How does a binder grip a surface where acids and bases lie side by side? This site on a nucleotidyltransferase mixes glutamates, aspartates and arginines with prolines across strands and loops, so a charge that suits one neighbor may repel the next. All structures here are computed, and outcomes reflect predictions about the interface, not binding measurements.

Target sequence: MTQLLDPPQPLEVEVDDAGQPRHVQGRPLAGPVRPVVRWIIEVDWWTSSPVSREYWRVLLRERLMCEIYRDRAGGAWYLERVYD

Starting nanobody: QVQLVESGGGLVQPGGSLRLSCAASGFTGKIGIGNWYRQVPGQGLEWVTSILTSGKTDYADSVKGRFTVSRDNPKSTVSLQMNSLKPEDTGVYYCMAEEASGGYPAHWGQGTQVTVSS

Predicted complex (target, then binder):
Amino acid sequence: MTQLLDPPQPLEVEVDDAGQPRHVQGRPLAGPVRPVVRWIIEVDWWTSSPVSREYWRVLLRERLMCEIYRDRAGGAWYLERVYD
Amino acid sequence: QVQLVESGGGLVQPGGSLRLSCAASGFTGKIGIGNWYRQVPGQGLEWVTSILTSGKTDYADSVKGRFTVSRDNPKSTVSLQMNSLKPEDTGVYYCMAEEASGGYPAHWGQGTQVTVSS
């Protein structure tokens, strides 16, 4: 079962020198993360408000799979999905 | 090659204190994020605390206020001060760390036993 967070919840994310997420802090979830998969989403590129996001699927605390993203325009990170 | 070795475990009475140490060797650079996990009998592996490269710390709710993680980069060590110990803290404590340059997999120590007798 997956849980989609709407709206996505802000996170603080520590990245390594290669830009991979390694630790997250957020209201419901915190701890070390193991990066698993990365992908880029770009939509609304034809508008004045394009969306560009760097997604990561990560394993939190060696236990909980999550999807987080960085908004590439502002650099902020969010928790979007938790797999249960 | 790369090794993490935990030490400082032992038997202690409830309310007591222990200090664990994790010594890294074979790293080409500094320790990146340092982590402590524990294996409690009959339960899965539990995250305890992390110390980031910046020195910022984060703790599981179950240990917050009682445990303090620290690092000494020149000595390539991460330490865990455990105060006000409870029987529920009994388990095998593992250090897990990665090199500051990043890259997976992270490295794990062999573990050190902590027993809080009641």

Numbering runs sequentially along each chain, without an antibody scheme. Each mutant is made from and compared with the template, the best design so far.

The binder's Glu98, in CDR3, packs against target Arg22 and forms a salt bridge with it, while Gly102 grazes target Asp16 and Arg22. What happens with glutamine in place of Glu98 and serine in place of Gly102?

Result: Computed binding goes down sharply, and no reliable pose emerges. Losing the charge facing Arg22 is a plausible cause, though the serine may contribute.

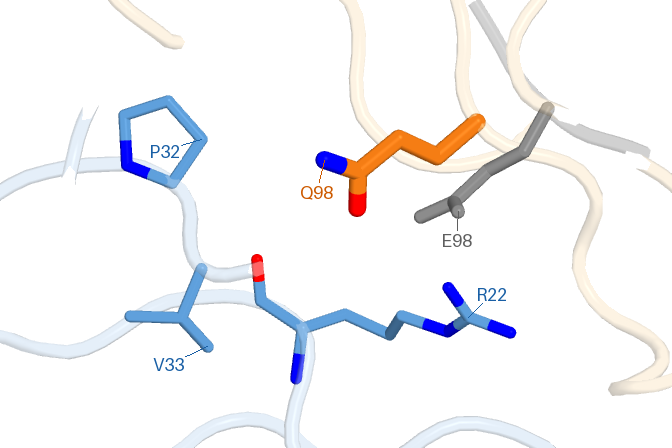
Glutamine in place of Glu98 near target Arg22, Pro32 and Val33, with the old side chain gray, the new one orange and target residues blue. The close-ups each come from a single predicted structure, whose polar contacts are dashed; a bond that most other predictions lack is treated as absent in the text.

The binder's Ser50, in CDR2, lightly touches target His23 and Pro32. How does asparagine fare in its place?

Result: The replacement is computed to be highly unfavorable, leaving the pose uncertain. This spot may be sensitive to side-chain shape, but such faint contacts explain little.

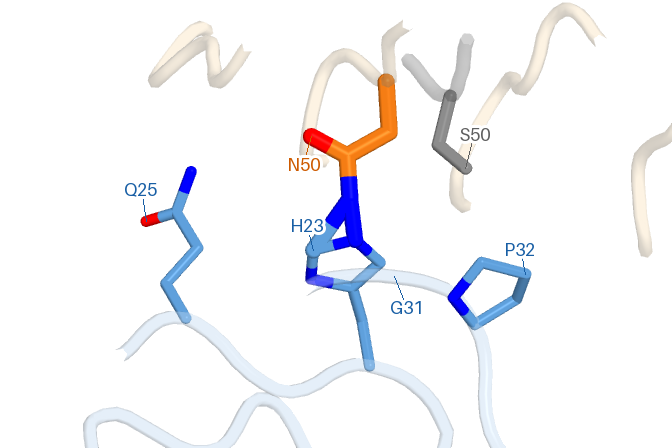
Asparagine in place of Ser50, with target His23, Gln25, Gly31 and Pro32.

Nearby, the binder's Leu52 packs against target Glu14 and His23. What about phenylalanine in place of Leu52, with aspartate in place of Ser50?

Result: Computed binding falls steeply, again without a dependable pose. Either added bulk or a poorly accommodated charge could be responsible.

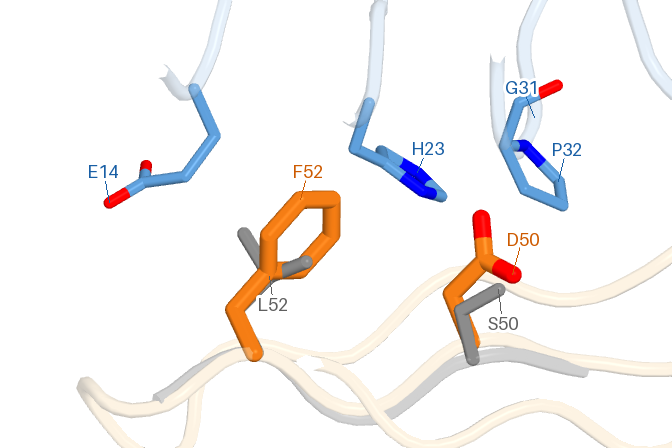
Phenylalanine in place of Leu52 and aspartate in place of Ser50, overlaid on the template's pose, with target Glu14, His23, Gly31 and Pro32.

The binder's Ala106, in CDR3, has no lasting target contact. What does aspartate do in its place?

Result: Computed binding goes up, and this mutant becomes the template. Asp106 forms a salt bridge with target Arg22. That apparently outweighs both its proximity to the like-charged target Glu62 and the loss of binder Gly103's backbone hydrogen bond to Arg22.

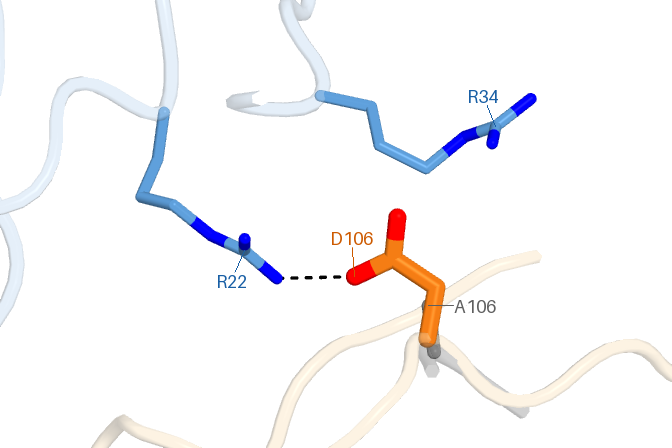
Aspartate in place of Ala106, with target Arg22 and Arg34.

The binder's Asp106 now sits between attraction to target Arg22 and repulsion from target Glu62. What follows from threonine in its place?

Result: The change is computed to be unfavorable. Thr106 only brushes Arg22, and binder Tyr104 takes over packing on that arginine from Glu98. The salt bridge seems worth more than relief from repulsion.

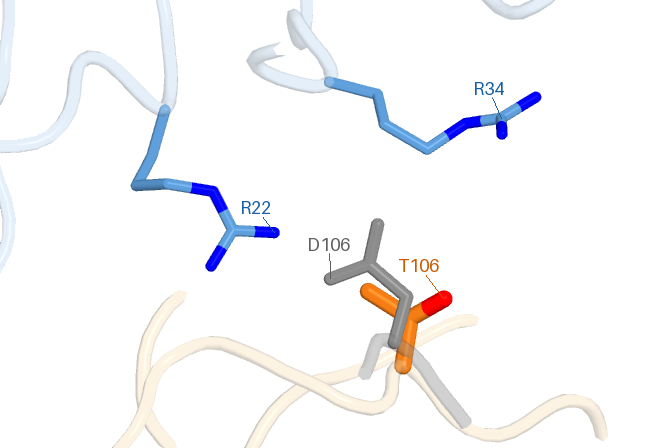
Threonine in place of Asp106, with target Arg22 and Arg34.

The binder's Gly103 skims target Asp16 and Gln20, and Ser50 skims target His23 and Pro32. What of histidine in place of Gly103 and alanine in place of Ser50?

Result: Computed binding drops a long way. His103 finds no stable contact and Ala50 grazes only His23. Binder Gly102 gains a backbone hydrogen bond to Gln20, but framework Trp47 loses its packing on target Ala30. The serine hydroxyl or the glycine's flexibility may matter.

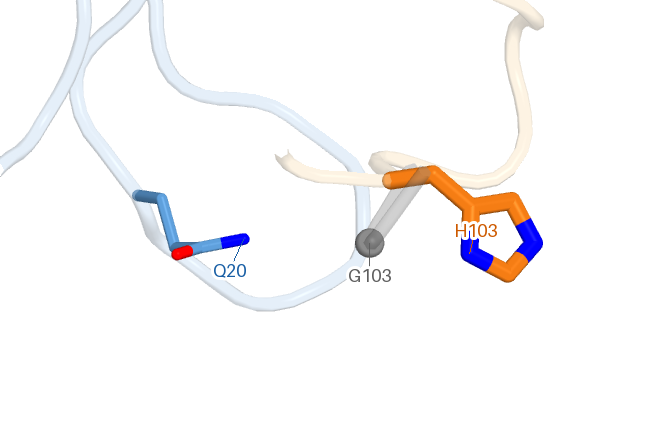
Histidine in place of Gly103, with target Gln20.

The binder's Thr53, in CDR2, makes no consistent contact, while Asp106 pairs with target Arg22. How do serine in place of Thr53 and alanine in place of Asp106 compare?

Result: Computed binding goes down. Ser53 stays clear of the target, and Ala106 scarcely reaches Arg22, although Gly103 regains its backbone hydrogen bond. The earlier single replacements at 106 point to the missing salt bridge.

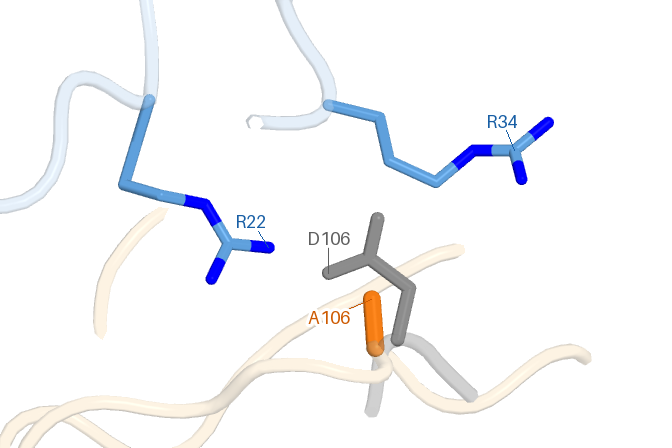
Alanine in place of Asp106, with target Arg22 and Arg34.

In this template, the binder's Gly102 just touches target Asp16, and Tyr104 just touches target Arg22. What happens with lysine in place of Gly102 and leucine in place of Tyr104?

Result: The pair is computed to be favorable and is carried forward. Leu104 packs against target Arg22 and Pro35, Lys102 has no steady partner, and Glu98 stops packing on Arg22. Nonpolar contact with the proline may help, but so may a reshaped loop.

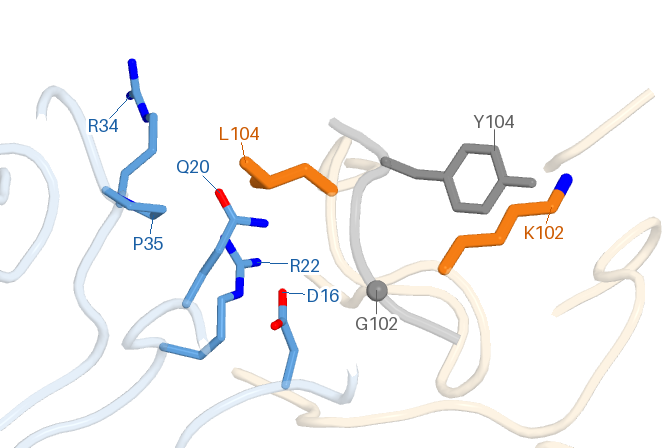
Leucine in place of Tyr104 and lysine in place of Gly102, with target Asp16, Gln20, Arg22, Arg34 and Pro35.

The binder's Glu98 still pairs with target Arg22, and Leu104 rests on target Arg22 and Pro35. What about aspartate in place of Glu98 and tyrosine in place of Leu104?

Result: Computed binding rises, giving a new template. The shorter Asp98 keeps the salt bridge. Tyr104 packs on target Arg22, Arg34 and Pro35, and makes a backbone hydrogen bond to target Asp16. The ring seems better seated alongside Asp98 and Lys102, though neither replacement can take sole credit.

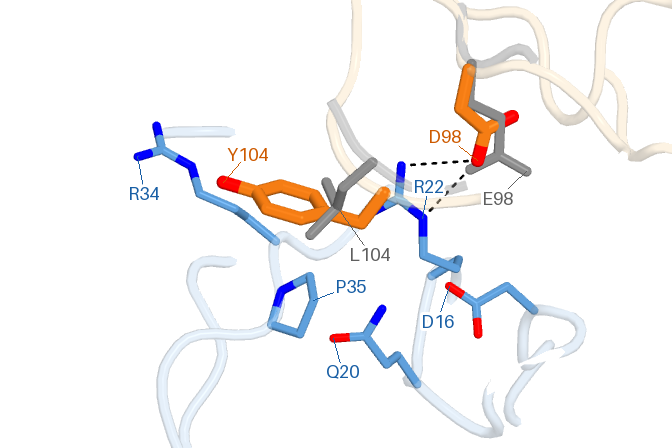
Tyrosine in place of Leu104 and aspartate in place of Glu98, with target Asp16, Gln20, Arg22, Arg34 and Pro35.

The binder's Asp58, in CDR2, hydrogen-bonds to target His23 and packs on it and Gln25, while Asp106 pairs with target Arg22. What comes of tyrosine in place of Asp58 and alanine in place of Asp106?

Result: This mutant is computed to be strongly unfavorable. Tyr58 keeps the packing without the hydrogen bond, and Ala106 loses touch with the target. Both lost polar interactions probably count.

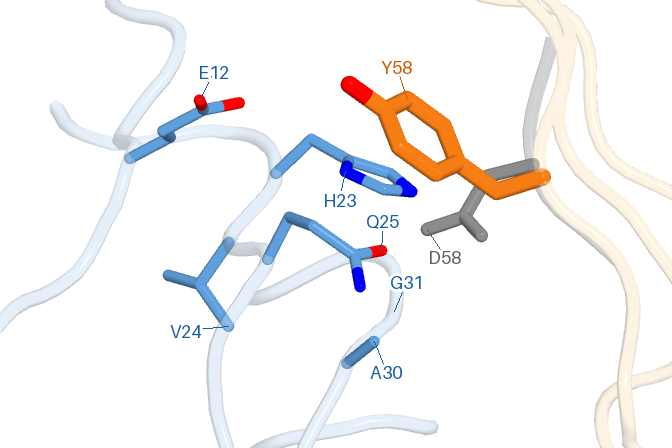
Tyrosine in place of Asp58, with target Glu12, His23, Val24, Gln25, Ala30 and Gly31.

The binder's Ser101, in CDR3, grazes target Asp17. What does lysine do in its place?

Result: Computed binding is essentially unchanged, and the template stays. Lys101 also just grazes Asp17, so a nearby opposite charge does not guarantee a salt bridge.

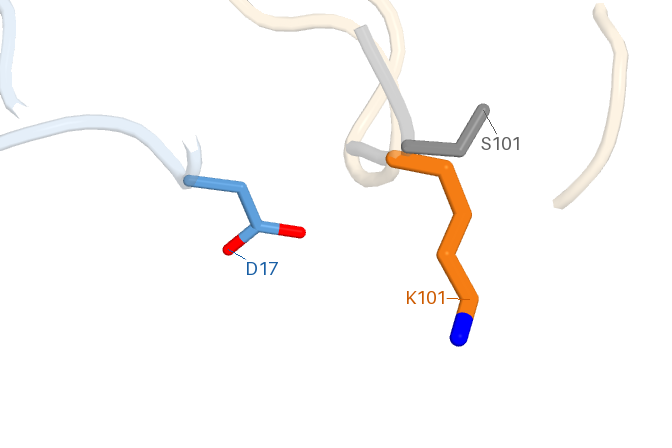
Lysine in place of Ser101, with target Asp17.

And threonine in place of the binder's Ser101, at the same light contact with target Asp17?

Result: The replacement is computed to be neutral and is not kept. Thr101 touches Asp17 just as faintly, suggesting a tolerant position at the interface's edge.

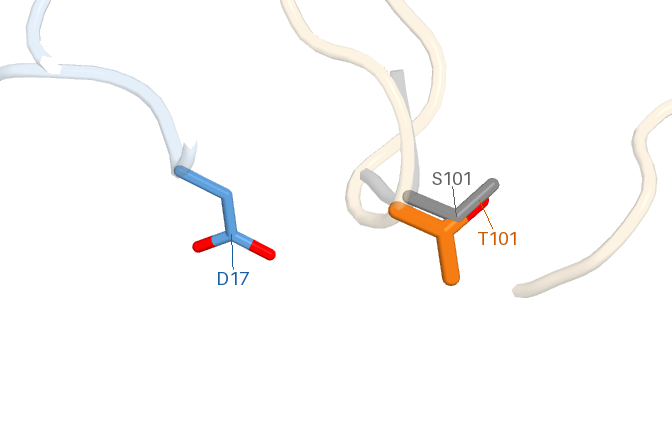
Threonine in place of Ser101, with target Asp17.

The binder's Thr57, in CDR2, brushes target Gln25, and Asp98 pairs with target Arg22. How do serine in place of Thr57 and glycine in place of Asp98 fare?

Result: Computed binding goes far down. Ser57 still brushes Gln25, but Gly98 has no stable contact. Binder Tyr104 loses its hydrogen bond to target Asp16 and its packing on Arg22, while binder Ile33 gains packing on target Glu14. The acid may help organize the loop as well as pair with the arginine.

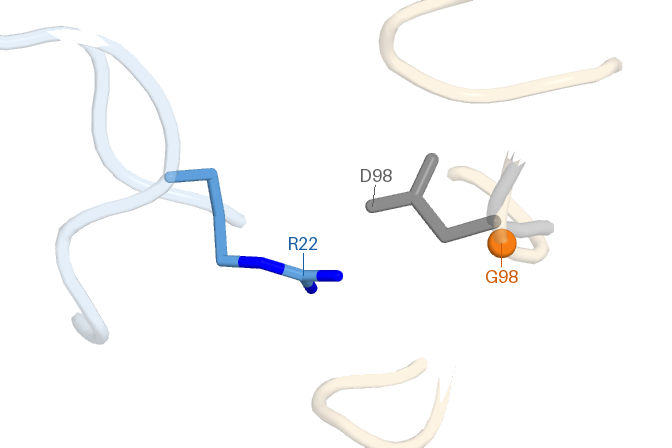
Glycine in place of Asp98, with target Arg22.

The binder's Ser101 skims target Asp17, while Tyr104 hydrogen-bonds to target Asp16 and lies against Arg22, Arg34 and Pro35. What about histidine in place of each?

Result: The combination is computed to be unfavorable. His101 packs on and hydrogen-bonds to Asp17, but His104 only grazes target Gln20, Arg22 and Pro35. The smaller, more polar ring probably loses more than the edge contact adds.

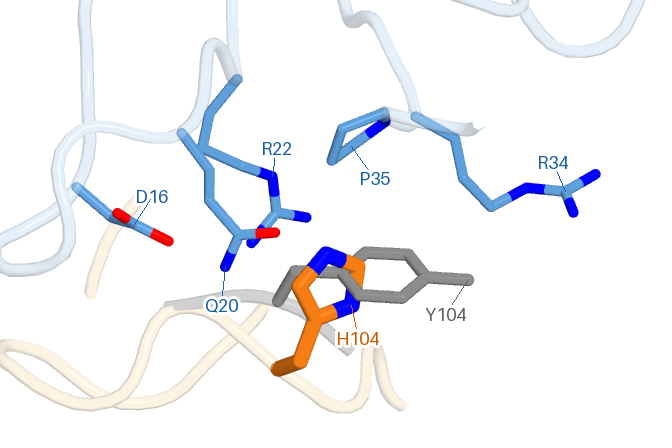
Histidine in place of Tyr104, with target Asp16, Gln20, Arg22, Arg34 and Pro35.

The binder's Asn35, in CDR1, packs on target Pro32, and Gly103 lightly touches target Asp16 and Arg22. What follows from isoleucine in place of Asn35 and lysine in place of Gly103?

Result: Computed binding declines. Ile35 stays on Pro32, and Lys103 packs on target Gln20. Binder Ser50, Lys56 and Ser101 gain polar contacts with target His23, Glu14 and Asp17, respectively. However, binder Tyr37 leaves Pro32, and Tyr104 loses its hold on Asp16 and Arg22, which apparently matters more.

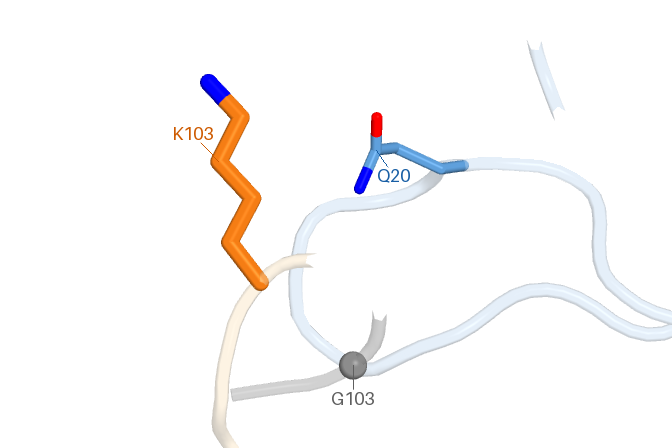
Lysine in place of Gly103, with the template overlaid on the mutant's pose, near target Gln20.

The binder's Asp58 hydrogen-bonds to target His23 and packs on it and Gln25, while Asp98 pairs with target Arg22. What of asparagine in place of Asp58 and glutamate in place of Asp98?

Result: Computed binding goes down. Asn58 hydrogen-bonds to His23 and Gln25 but no longer packs on them, and Glu98 keeps the salt bridge. Lost packing, lost charge at 58 or the longer acid could each contribute.

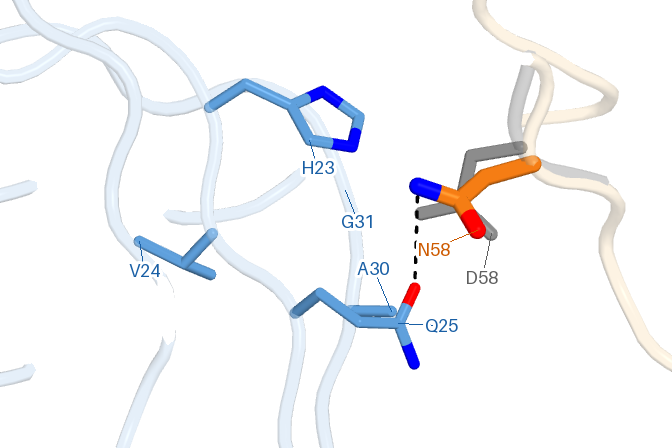
Asparagine in place of Asp58, with target His23, Val24, Gln25, Ala30 and Gly31.

The binder's Tyr104 engages target Asp16, Arg22, Arg34 and Pro35. What happens with phenylalanine in its place?

Result: Computed binding holds about level, so tyrosine stays. Phe104 keeps the same packing and backbone hydrogen bond, implying that the hydroxyl is dispensable.

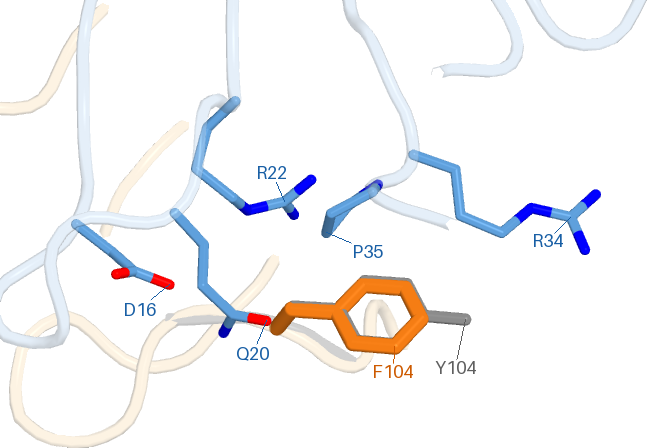
Phenylalanine in place of Tyr104, with target Asp16, Gln20, Arg22, Arg34 and Pro35.

The binder's Lys56, in CDR2, forms a salt bridge with target Glu12 and a hydrogen bond to target Gln25, while Asp58 engages His23 and Gln25. What about asparagine in place of Lys56 and serine in place of Asp58?

Result: The mutant is computed to be unfavorable. Asn56 has no lasting contact, and Ser58 keeps only the hydrogen bond to His23. These shorter, neutral side chains seem unable to cover the same stretch of strand.

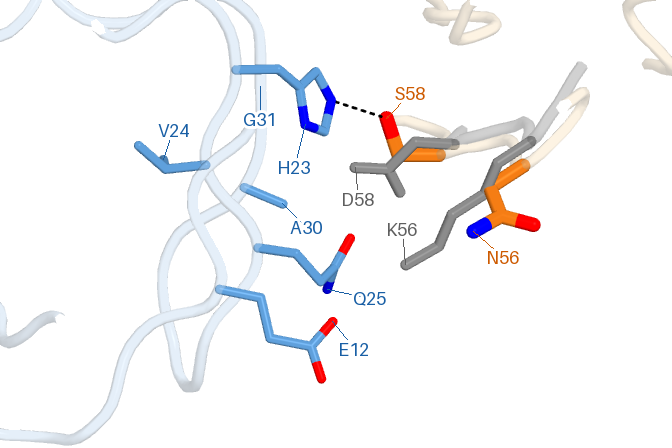
Serine in place of Asp58 and asparagine in place of Lys56, with target Glu12, His23, Val24, Gln25, Ala30 and Gly31.

The best design overall has aspartate in place of Glu98, lysine in place of Gly102 and aspartate in place of Ala106. Its interface is confidently predicted, and its computed binding is far above that of the starting nanobody.

Final nanobody: QVQLVESGGGLVQPGGSLRLSCAASGFTGKIGIGNWYRQVPGQGLEWVTSILTSGKTDYADSVKGRFTVSRDNPKSTVSLQMNSLKPEDTGVYYCMADEASKGYPDHWGQGTQVTVSS

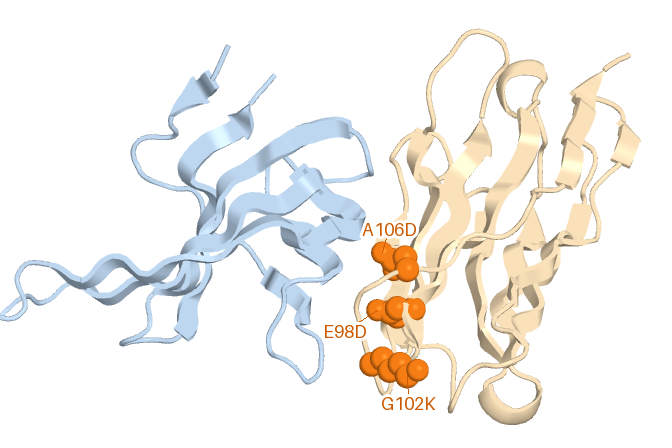
The final complex, with the target pale blue, the binder pale orange and side chains that differ from the start as orange spheres.

The predictions favor a binder that surrounds target Arg22 with aspartates at 98 and 106 and phenylalanine or tyrosine at 104, where the ring also covers target Arg34 and Pro35. In CDR2, they favor keeping Lys56 opposite target Glu12 and Asp58 against target His23 and Gln25. Binder Ile33 and Leu52 add packing, and framework Tyr37, Trp47 and Trp108 cover the patch around target Pro32, Arg61 and Glu62, although their individual contributions are not isolated.

Position 101 tolerates lysine or threonine without predicted gain. The computed outcomes argue against neutralizing the acids at 58, 98 or 106, replacing Ser50, enlarging Gly103 or putting histidine at 104, though much of that evidence comes from paired replacements.